Scientist: How does the starting antibody Fv sit on its target, ribosomal protein S8 from Prototheca?

Target: MSSSLTKFQTAIITLKNNLSIKKKLYVLPYTKLIKTTLILAQNAGFIRNVLVVKLSKTKKIILYKQKYVKNKSLINNIVFYSKPGKRFYIKKKNIKNLPNRQITTYILSTNKGVLTDEEAILKNVGGELLISFN

Starting design: VH: QVQLQQPGADLVRPGVSVKLSCKASGYDFTDYLMNWVKQRPGQGLEWIGMIIPEYDLTRLSQKFKDKATLTVDKSSSTAYMQLSSPTSEDSAVYYCARFDVTYQTFDYWGQGTLVTVSA VL: DIVLTQSPASLTVSLGQRATISCRASKSLYFPNYNYLEWYQQKPGQPPKLLIYRASTLASGIPARFSGSGSRTDFTLTINPVEADDVATYYCQQTRSFPYTFGGGTKLEIK

Co-folded model of the target and the binder:
């Protein structure tokens, strides 16, 4: 978990840095957490498509196409919450109280999978609050 | 206008490696994947593998793992496939095809190179 | 490997009639939000030409008389009405998972 969270944060930092580059095709390392988070971003309309490529028995990568409108990325900001040295958990009843949920998508790791705040409310679960983006 | 330009034919002696080219134009070469497809005369289509030009990363089907090598030259927007130790079984038309990760499809194809391995 | 089974192997129709070609996949092609099945037209001496992608989306420049339908494992290409220019071999392909695979093809002929 700690190693997986570190890889996740590094990948999201890479994605955040890629927002300033106008190249369309990008590569990230594969973990289930990174893949699932990118698929959630795709479903929210921030990324055009996510493709997992198995290069060998032991190596997978994730290809994704960044979505731009008028030469600007649709992702304005990414905020990190849970960190390897300081984990951040939220109870199911408190998810509705997260700030600016109308414009901000929150990503949680739960016992029912990696979910958005809306999905976590529907499935009635709390969990580890990873990131938000808008 | 997207174009994938391939030589029409190549006559090859058995055992002598051949390198097929596919020159891309009309788009940013590093924003798409390049794939190679084999079609024996009168037969169907068979996927050989793909290359990610920006990162020089490849994935081959298991059948072609020891037969084909995929490379690119980004400065000339050209993809290459080398066939090692050709036999009569390698006589076919070889297509390059552009793969768009956005839609996960093969949207443009080259005209194909007919490789004939002489006896 | 995902096996694609096309039927029929050949099909003869009159001009103006409907042609229907089937493609069945050995595993579901739906993930996560689309069916990754393509249809191609290939004429002798030419490369395959993309007709349909994601099972039902018409490729740019393709006439509306071509349509695709189906989901998961069962897919259909429909040509209606059939025109003289449609004499060709038609292939389905899956791009859901490696290795990407093609159906065996269906030859369309006109009476």
């Amino acid at each position: 978990m700690s190693s997986s969270l570190t890889k996740f944060q590094t990948a999201i930092i890479t994605l955040k840095n890629n927002l300033s580059i106008k190249k369309k095709l990008y590569v990230l390392p594969y973990t289930k957490l990174i893949k699932t988070t990118l698929i959630l971003a795709q479903n929210a309309g921030f990324i055009r498509n996510v493709l997992v490529v198995k290069l060998s028995k032991t190596k997978k990568i994730i290809l994704y196409k960044q979505k731009y409108v008028k030469n600007k990325s649709l992702i304005n900001n990414i905020v990190f919450y849970s960190k390897p040295g300081k984990r951040f958990y939220i109870k199911k009843k408190n998810i509705k109280n997260l700030p600016n949920r109308q414009i901000t998508t929150y990503i949680l790791s739960t016992n029912k999978g990696v979910l958005t705040d809306e999905e976590a409310i529907l499935k009635n679960v709390g969990g580890e609050l990873l990131i938000s983006f808008n | 206008q997207v174009q994938l330009q391939q030589p029409g034919a190549d006559l090859v002696r058995p055992g002598v490696s051949v390198k097929l080219s596919c020159k891309a134009s009309g788009y940013d070469f590093t924003d798409y994947l390049m794939n190679w497809v084999k079609q024996r005369p009168g037969q169907g289509l068979e996927w050989i593998g793909m290359i990610i030009p920006e990162y020089d990363l490849t994935r081959l089907s298991q059948k072609f793992k020891d037969k084909a090598t995929l490379t690119v030259d980004k400065s000339s927007s050209t993809a290459y496939m080398q066939l090692s130790s050709p036999t009569s079984e390698d006589s076919a038309v070889y297509y390059c095809a552009r793969f768009d990760v956005t839609y996960q499809t093969f949207d443009y194809w080259g005209q194909g190179t007919l490789v004939t391995v002489s006896a | 490997d995902i096996v694609l089974t096309q039927s029929p192997a050949s099909l003869t129709v009159s001009l103006g009639q409907r042609a229907t070609i089937s493609c069945r996949a050995s595993k579901s092609l739906y993930f996560p939000n689309y069916n990754y099945l393509e249809w191609y037209q290939q004429k002798p001496g030419q490369p395959p030409k993309l007709l349909i992608y994601r099972a039902s989306t018409l490729a740019s420049g393709i006439p509306a008389r071509f349509s695709g339908s189906g989901s998961r494992t069962d897919f259909t290409l429909t040509i209606n009405p059939v025109e003289a220019d449609d004499v060709a071999t038609y292939y389905c392909q899956q791009t859901r998972s490696f290795p990407y695979t093609f159906g065996g093809g269906t030859k369309l002929e006109i009476k």

Colleague: Mostly, its heavy chain covers the target's strands around Leu25, Val27, Leu51 and Leu63, with salt bridges to Lys23 and Lys65. The light chain reaches Val53, Asn43 and the helix residue Ile39. Every structure and outcome here is computed, not measured. Binder residues carry HC or LC for heavy or light chain, while unmarked residues are the target's. Numbering is sequential along each chain.

Scientist: What happens with HC D31E, I52M and T102Q?

Colleague: The mutant ranks about level with the start, which remains the incumbent, our best design so far. HC Met52 adds contact with Val27 and HC Gln102 with Lys65, while HC residue 31 loses its backbone hydrogen bond to Lys65. The gains and the loss may cancel.

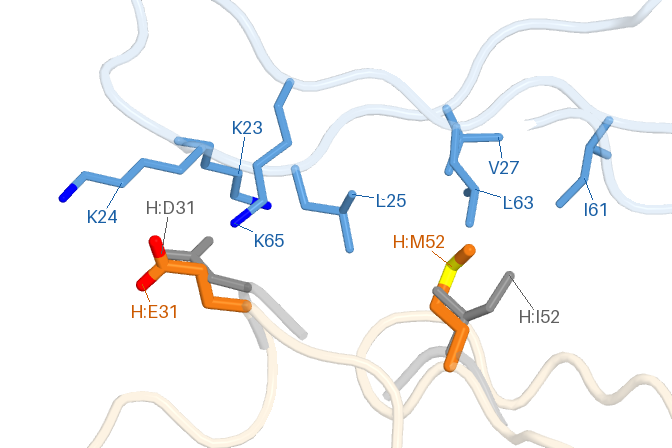
HC D31E and I52M near Lys24, Val27 and Leu63, with old side chains gray, new ones orange and target residues blue. These views use one predicted model apiece and draw its polar contacts as dashes; only those that persist from model to model count as bonds in the text.

Scientist: And HC V101I and T102L with LC F98W?

Colleague: That ranks lower. HC Ile101 additionally reaches Leu63 and Tyr64, and HC Leu102 stays against Arg48, but LC Trp98 gives up Val53 and only grazes Lys54. Any of the three could be responsible.

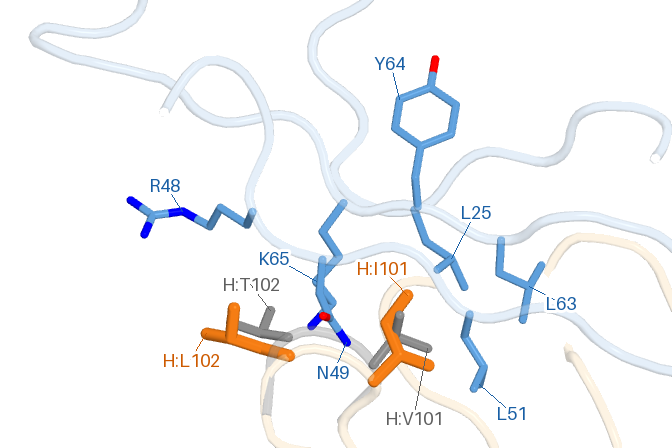
HC V101I and T102L beside Leu25, Arg48, Leu51 and Lys65.

Scientist: What about HC L33G?

Colleague: It is predicted to be damaging. Glycine has no side chain to replace the leucine against Leu63, and the salt bridge from HC Asp100 to Lys65 also goes. A cavity or a looser loop may outweigh the new contacts HC Tyr55 makes with Leu25 and Tyr26.

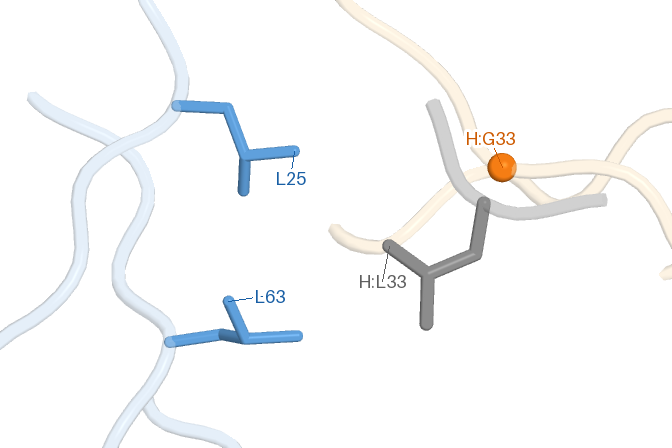
HC L33G beside Leu25 and Leu63.

Scientist: How does HC L57M fare?

Colleague: It is predicted to be tolerated, without replacing the incumbent. Methionine lies against Leu55 as leucine does, so either hydrophobic side chain seems to serve.

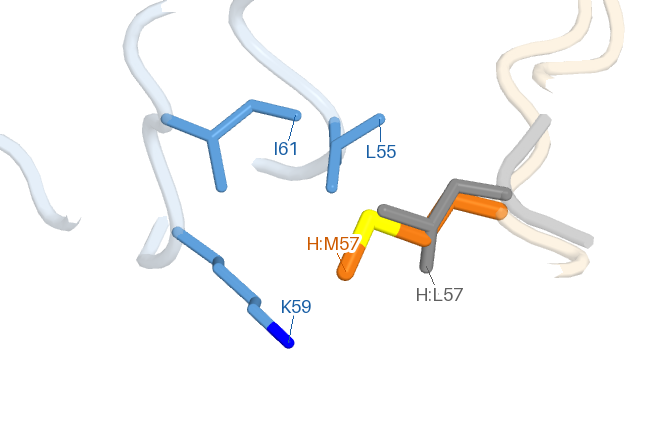
HC L57M near Leu55, Lys59 and Ile61.

Scientist: Suppose we combine HC V101L with LC N33R and F98P?

Colleague: This mutant ranks higher and becomes the incumbent. HC Leu101 keeps valine's contacts with Leu25, Leu51 and Lys65 and its backbone hydrogen bond to Asn49, and adds packing against Asn49, Leu63 and Tyr64. LC Arg33 preserves the hydrogen bond to Asn43, while LC Pro98 lets go of Val53. Leucine plausibly fills this largely hydrophobic patch better, though its effect is not isolated.

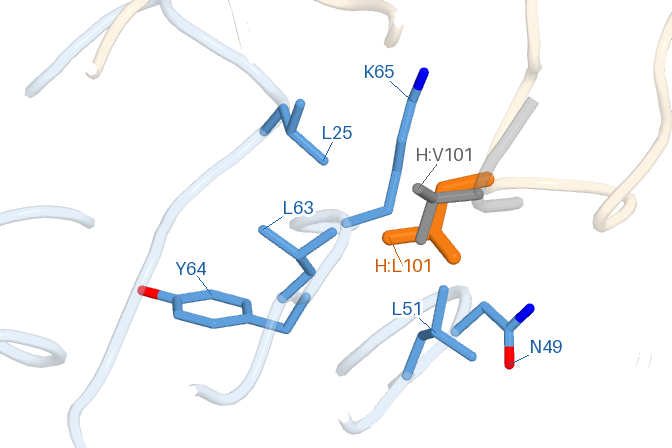
HC V101L among Leu25, Asn49, Leu51, Leu63, Tyr64 and Lys65.

Scientist: On that background, what does LC P32L do?

Colleague: The ranking hardly moves, so the incumbent stays. The proline now only brushes Gln42, whereas leucine rests against Ile39. That extra contact with the helix brings no evident benefit.

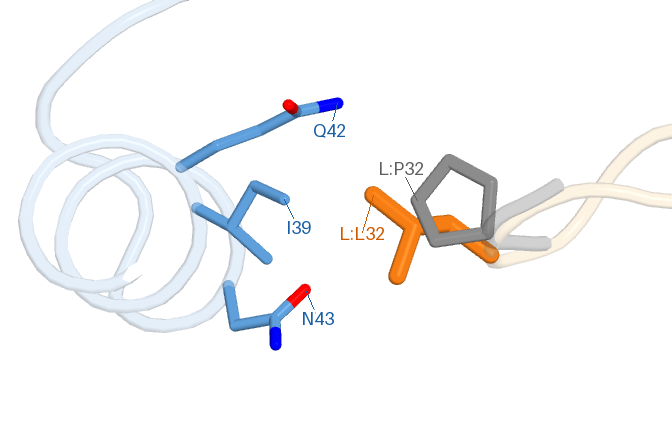
LC P32L near Ile39, Gln42 and Asn43.

Scientist: And HC L33V?

Colleague: By the model it is more likely to bind, and it is carried forward. Valine only skims Leu25 and Leu63, where leucine packs against both, and HC Arg59 gains contact with Leu55. The local contacts don't explain the gain. Since glycine ranks below leucine here, a compact side chain may support the loop without crowding its neighbours.

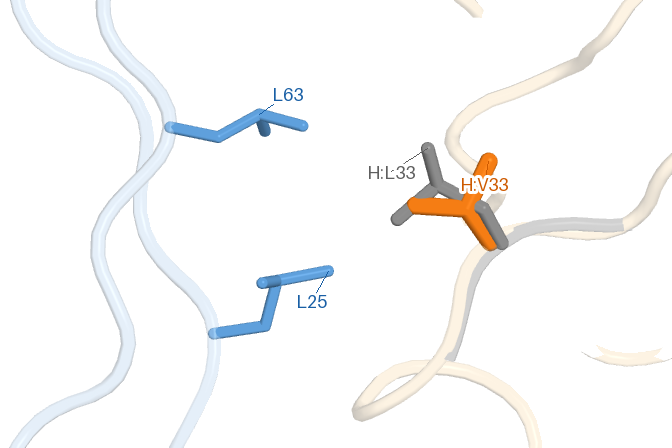
HC L33V beside Leu25 and Leu63.

Scientist: What of HC E54N with LC F31W?

Colleague: The pair is predicted to be advantageous and joins the incumbent. HC Asn54 makes less contact with Lys23 than the glutamate does. LC Trp31 keeps phenylalanine's contact with Ile39 but loses Lys35. Elsewhere, HC Thr102 gains a hydrogen bond to Lys65, so the benefit may be indirect, and neither edit can claim it alone.

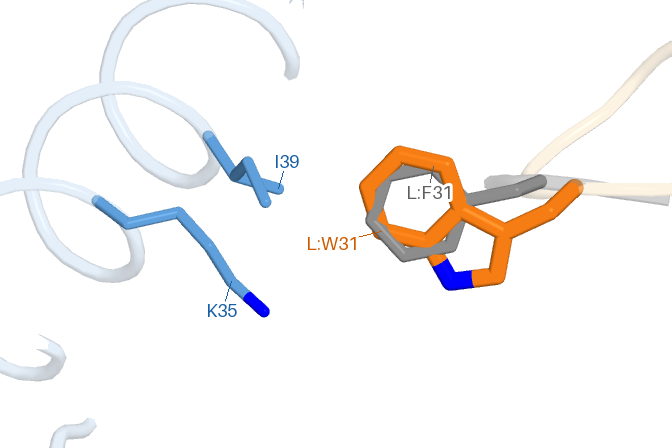
LC F31W beside Lys35 and Ile39.

Scientist: How about HC V33T and L101K?

Colleague: That mutant ranks far lower. The model finds no reliable placement for it, so there are no new contacts to read. Putting lysine's charge among Leu25, Leu51 and Leu63, next to Lys65, is probably costly, although the more polar HC Thr33 may contribute.

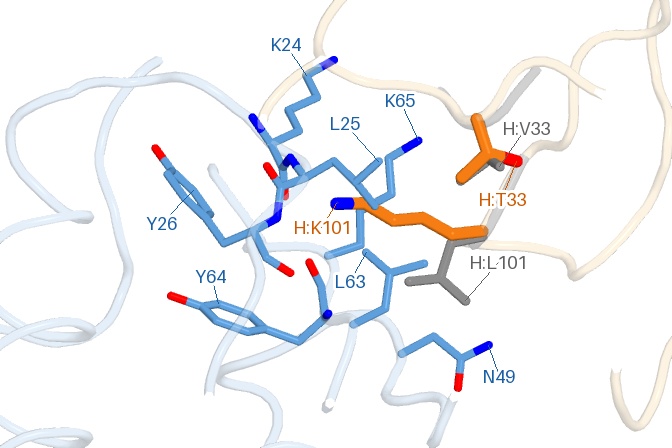
HC L101K and V33T, laid onto the incumbent's pose, near Leu25, Leu63 and Lys65.

Scientist: What does LC R96K give?

Colleague: An essentially unchanged rank, and the edit is not kept. Both positive side chains only graze Leu51, suggesting a peripheral position. LC Trp31 loses its packing against Ile39 at no apparent cost.

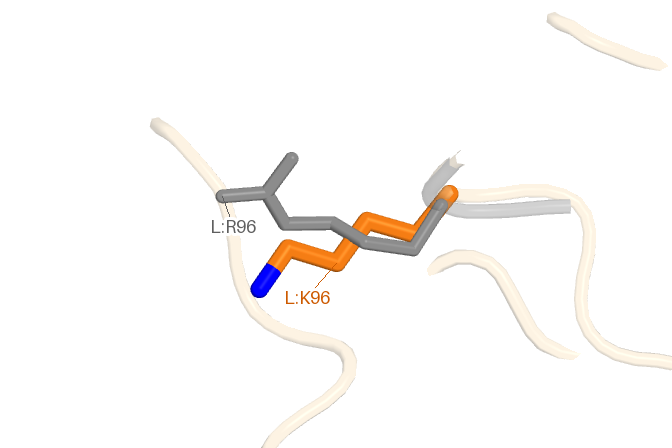
LC R96K, with no target residue near enough to be drawn.

Scientist: And HC D31W?

Colleague: It is less likely to bind, by the model. Tryptophan still lies against Lys24 but loses aspartate's hydrogen bond to that residue's backbone. Lys23 also loses its salt bridge with HC Asp28 and its hydrogen bond with HC Thr30. The bulky ring seems to disturb a polar network along this lysine-bearing loop.

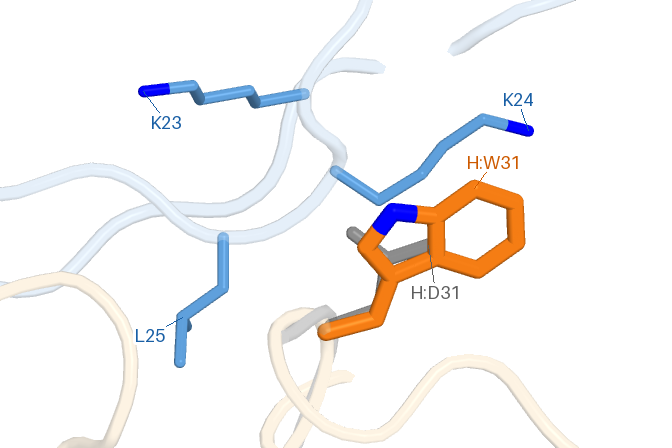
HC D31W near Lys23, Lys24 and Leu25.

Scientist: What happens with HC Y55S and T102F?

Colleague: Together they are predicted to be severely damaging. HC Tyr55 packs against Tyr26 and Val27 and hydrogen-bonds to the Val27 backbone, whereas serine scarcely reaches Val27. HC Ile52 and HC Leu57 lose Val27 too. HC Phe102 trades the hydrogen bond to Lys65 for contact with Arg48, so both edits plausibly cost something.

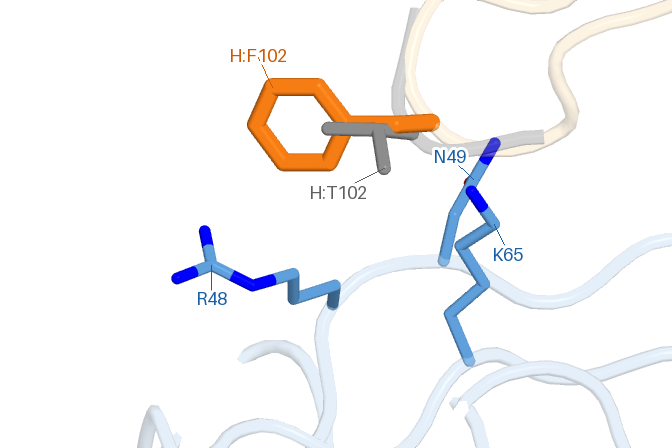
HC T102F beside Arg48, Asn49 and Lys65.

Scientist: And HC T102W with Q104N?

Colleague: This ranks far below the incumbent. HC Trp102 lies against Arg48 and Lys67, without threonine's hydrogen bond to Lys65. The shorter HC Asn104 still bonds to Asn49, but HC Phe99 loses Leu51 and HC Arg59 loses Leu55. The pair may shift how the loops sit on the strands.

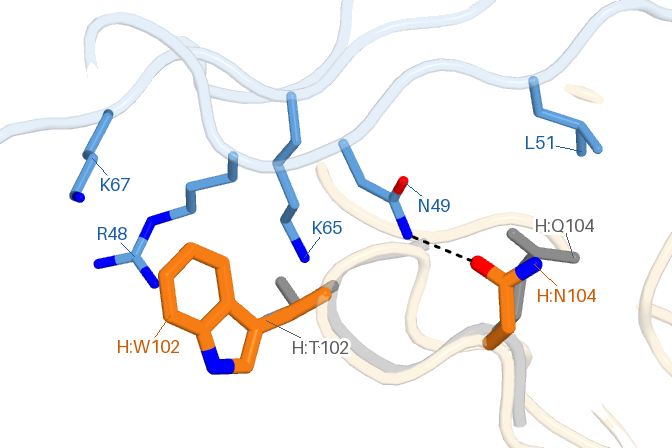
HC T102W and Q104N near Arg48, Asn49, Lys65 and Lys67.

Scientist: How do HC D31N and V33I fare?

Colleague: They rank lower. HC Asn31 retains the Lys24 contacts and adds a backbone hydrogen bond to Lys65, and HC Ile33 skims Leu25 and Leu63 as valine does. HC Ile52 loses Val27, but otherwise the contacts explain little. Removing a negative charge near lysines could matter, as could the extra bulk at HC position 33.

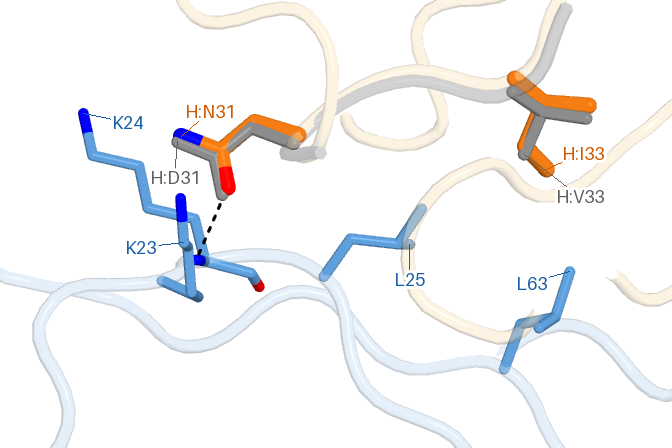
HC D31N and V33I near Lys23, Lys24, Leu25 and Leu63.

Scientist: What about HC Y55E and L101I?

Colleague: The model makes this mutant much less likely to bind. HC Glu55 still touches Val27 but loses Tyr26 and the hydrogen bond to the Val27 backbone. As in the mutant with serine there, HC Ile52 and HC Leu57 come away from Val27, which suggests that the tyrosine organizes its loop. HC Ile101, branched differently from leucine, also loses packing against Asn49 and Leu51.

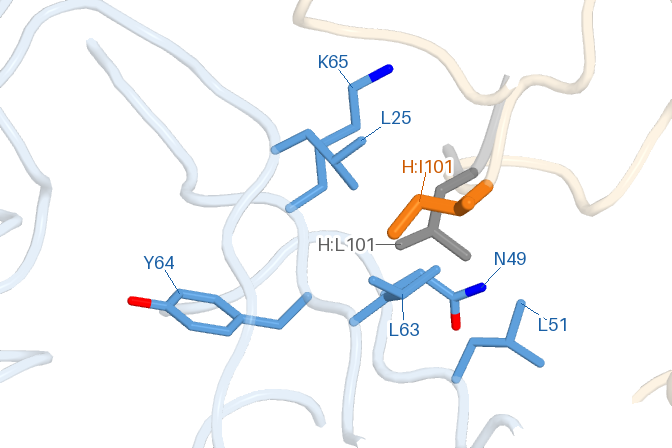
HC L101I among Leu25, Asn49, Leu51, Leu63, Tyr64 and Lys65.

Scientist: Suppose we pair HC L57W with R59V?

Colleague: That is predicted to be damaging. HC Trp57 keeps Val27 and Leu55 and adds Ile61, but valine's side chain cannot make arginine's hydrogen bond to the Lys54 backbone and only brushes that strand. HC Thr102 also loses its bond to Lys65. The added packing apparently fails to compensate.

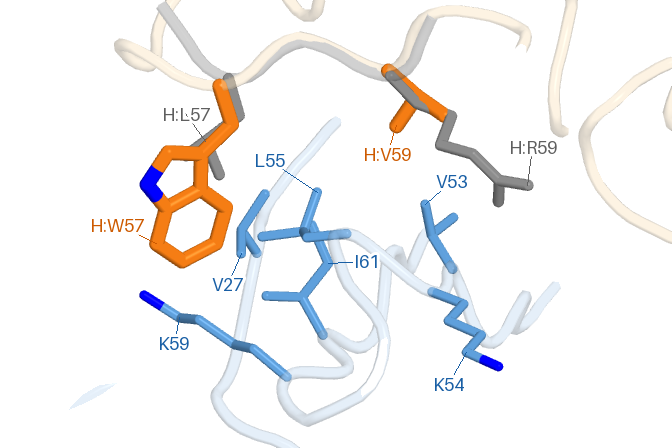
HC L57W and R59V near Val27, Lys54, Leu55 and Ile61.

Scientist: And HC Y32R with I52L?

Colleague: The mutant ranks much lower. Where HC Tyr32 lightly touches Leu25 and Lys65, arginine brings a positive charge close to Lys24 and Lys65. HC Leu52 keeps Leu63 but loses Val27. Repulsion and poorer packing could both contribute.

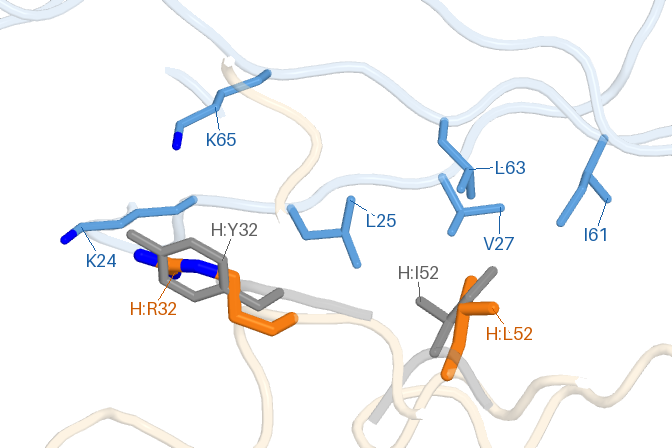
HC I52L and Y32R near Lys24, Val27, Leu63 and Lys65.

Scientist: Which design comes out best overall?

Colleague: The one carrying HC L33V, E54N and V101L with LC F31W, N33R and F98P. It ranks far above the start, and its interface is predicted with confidence.

Final design: VH: QVQLQQPGADLVRPGVSVKLSCKASGYDFTDYVMNWVKQRPGQGLEWIGMIIPNYDLTRLSQKFKDKATLTVDKSSSTAYMQLSSPTSEDSAVYYCARFDLTYQTFDYWGQGTLVTVSA VL: DIVLTQSPASLTVSLGQRATISCRASKSLYWPRYNYLEWYQQKPGQPPKLLIYRASTLASGIPARFSGSGSRTDFTLTINPVEADDVATYYCQQTRSPPYTFGGGTKLEIK

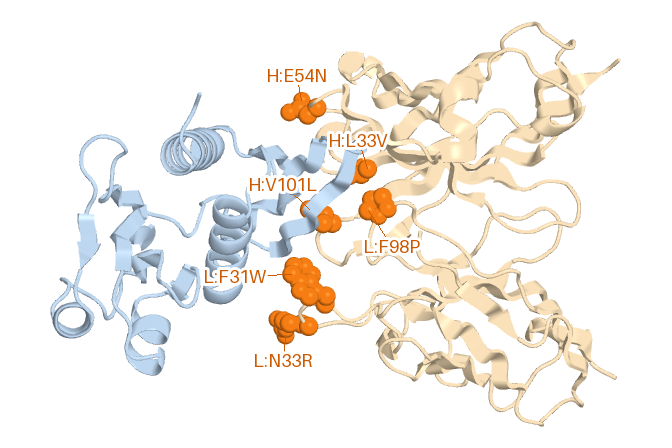
The whole final complex, with the target pale blue, the binder pale orange and side chains that differ from the start as orange spheres.

Scientist: So what does this target want from a binder?

Colleague: The predictions favor a fitted hydrophobic centre on the strands. That means leucine at HC 101 among Leu25, Leu51 and Leu63, HC Phe99 against Leu51, and HC Ile52 across Val27 and Leu63. HC Tyr55 supplies both a ring and a hydrogen bond at Tyr26 and Val27. Compact valine is preferred at HC 33, and leucine or methionine suits HC 57.

Around that centre they favor polar partners: HC Asp28, HC Thr30 and HC Asp31 for Lys23 and Lys24, HC Asp100 and HC Thr102 for Lys65, HC Gln104 for Asn49, and HC Arg59 for the Lys54 backbone. The light chain's main contact is LC Trp31 against Ile39.

They disfavor glycine at HC 33 and tryptophan at HC 31. With less certainty, because those edits come in combinations, they also argue against positive charge at HC 32 or 101, bulky hydrophobic residues at HC 102, and giving up HC Tyr55 or HC Arg59.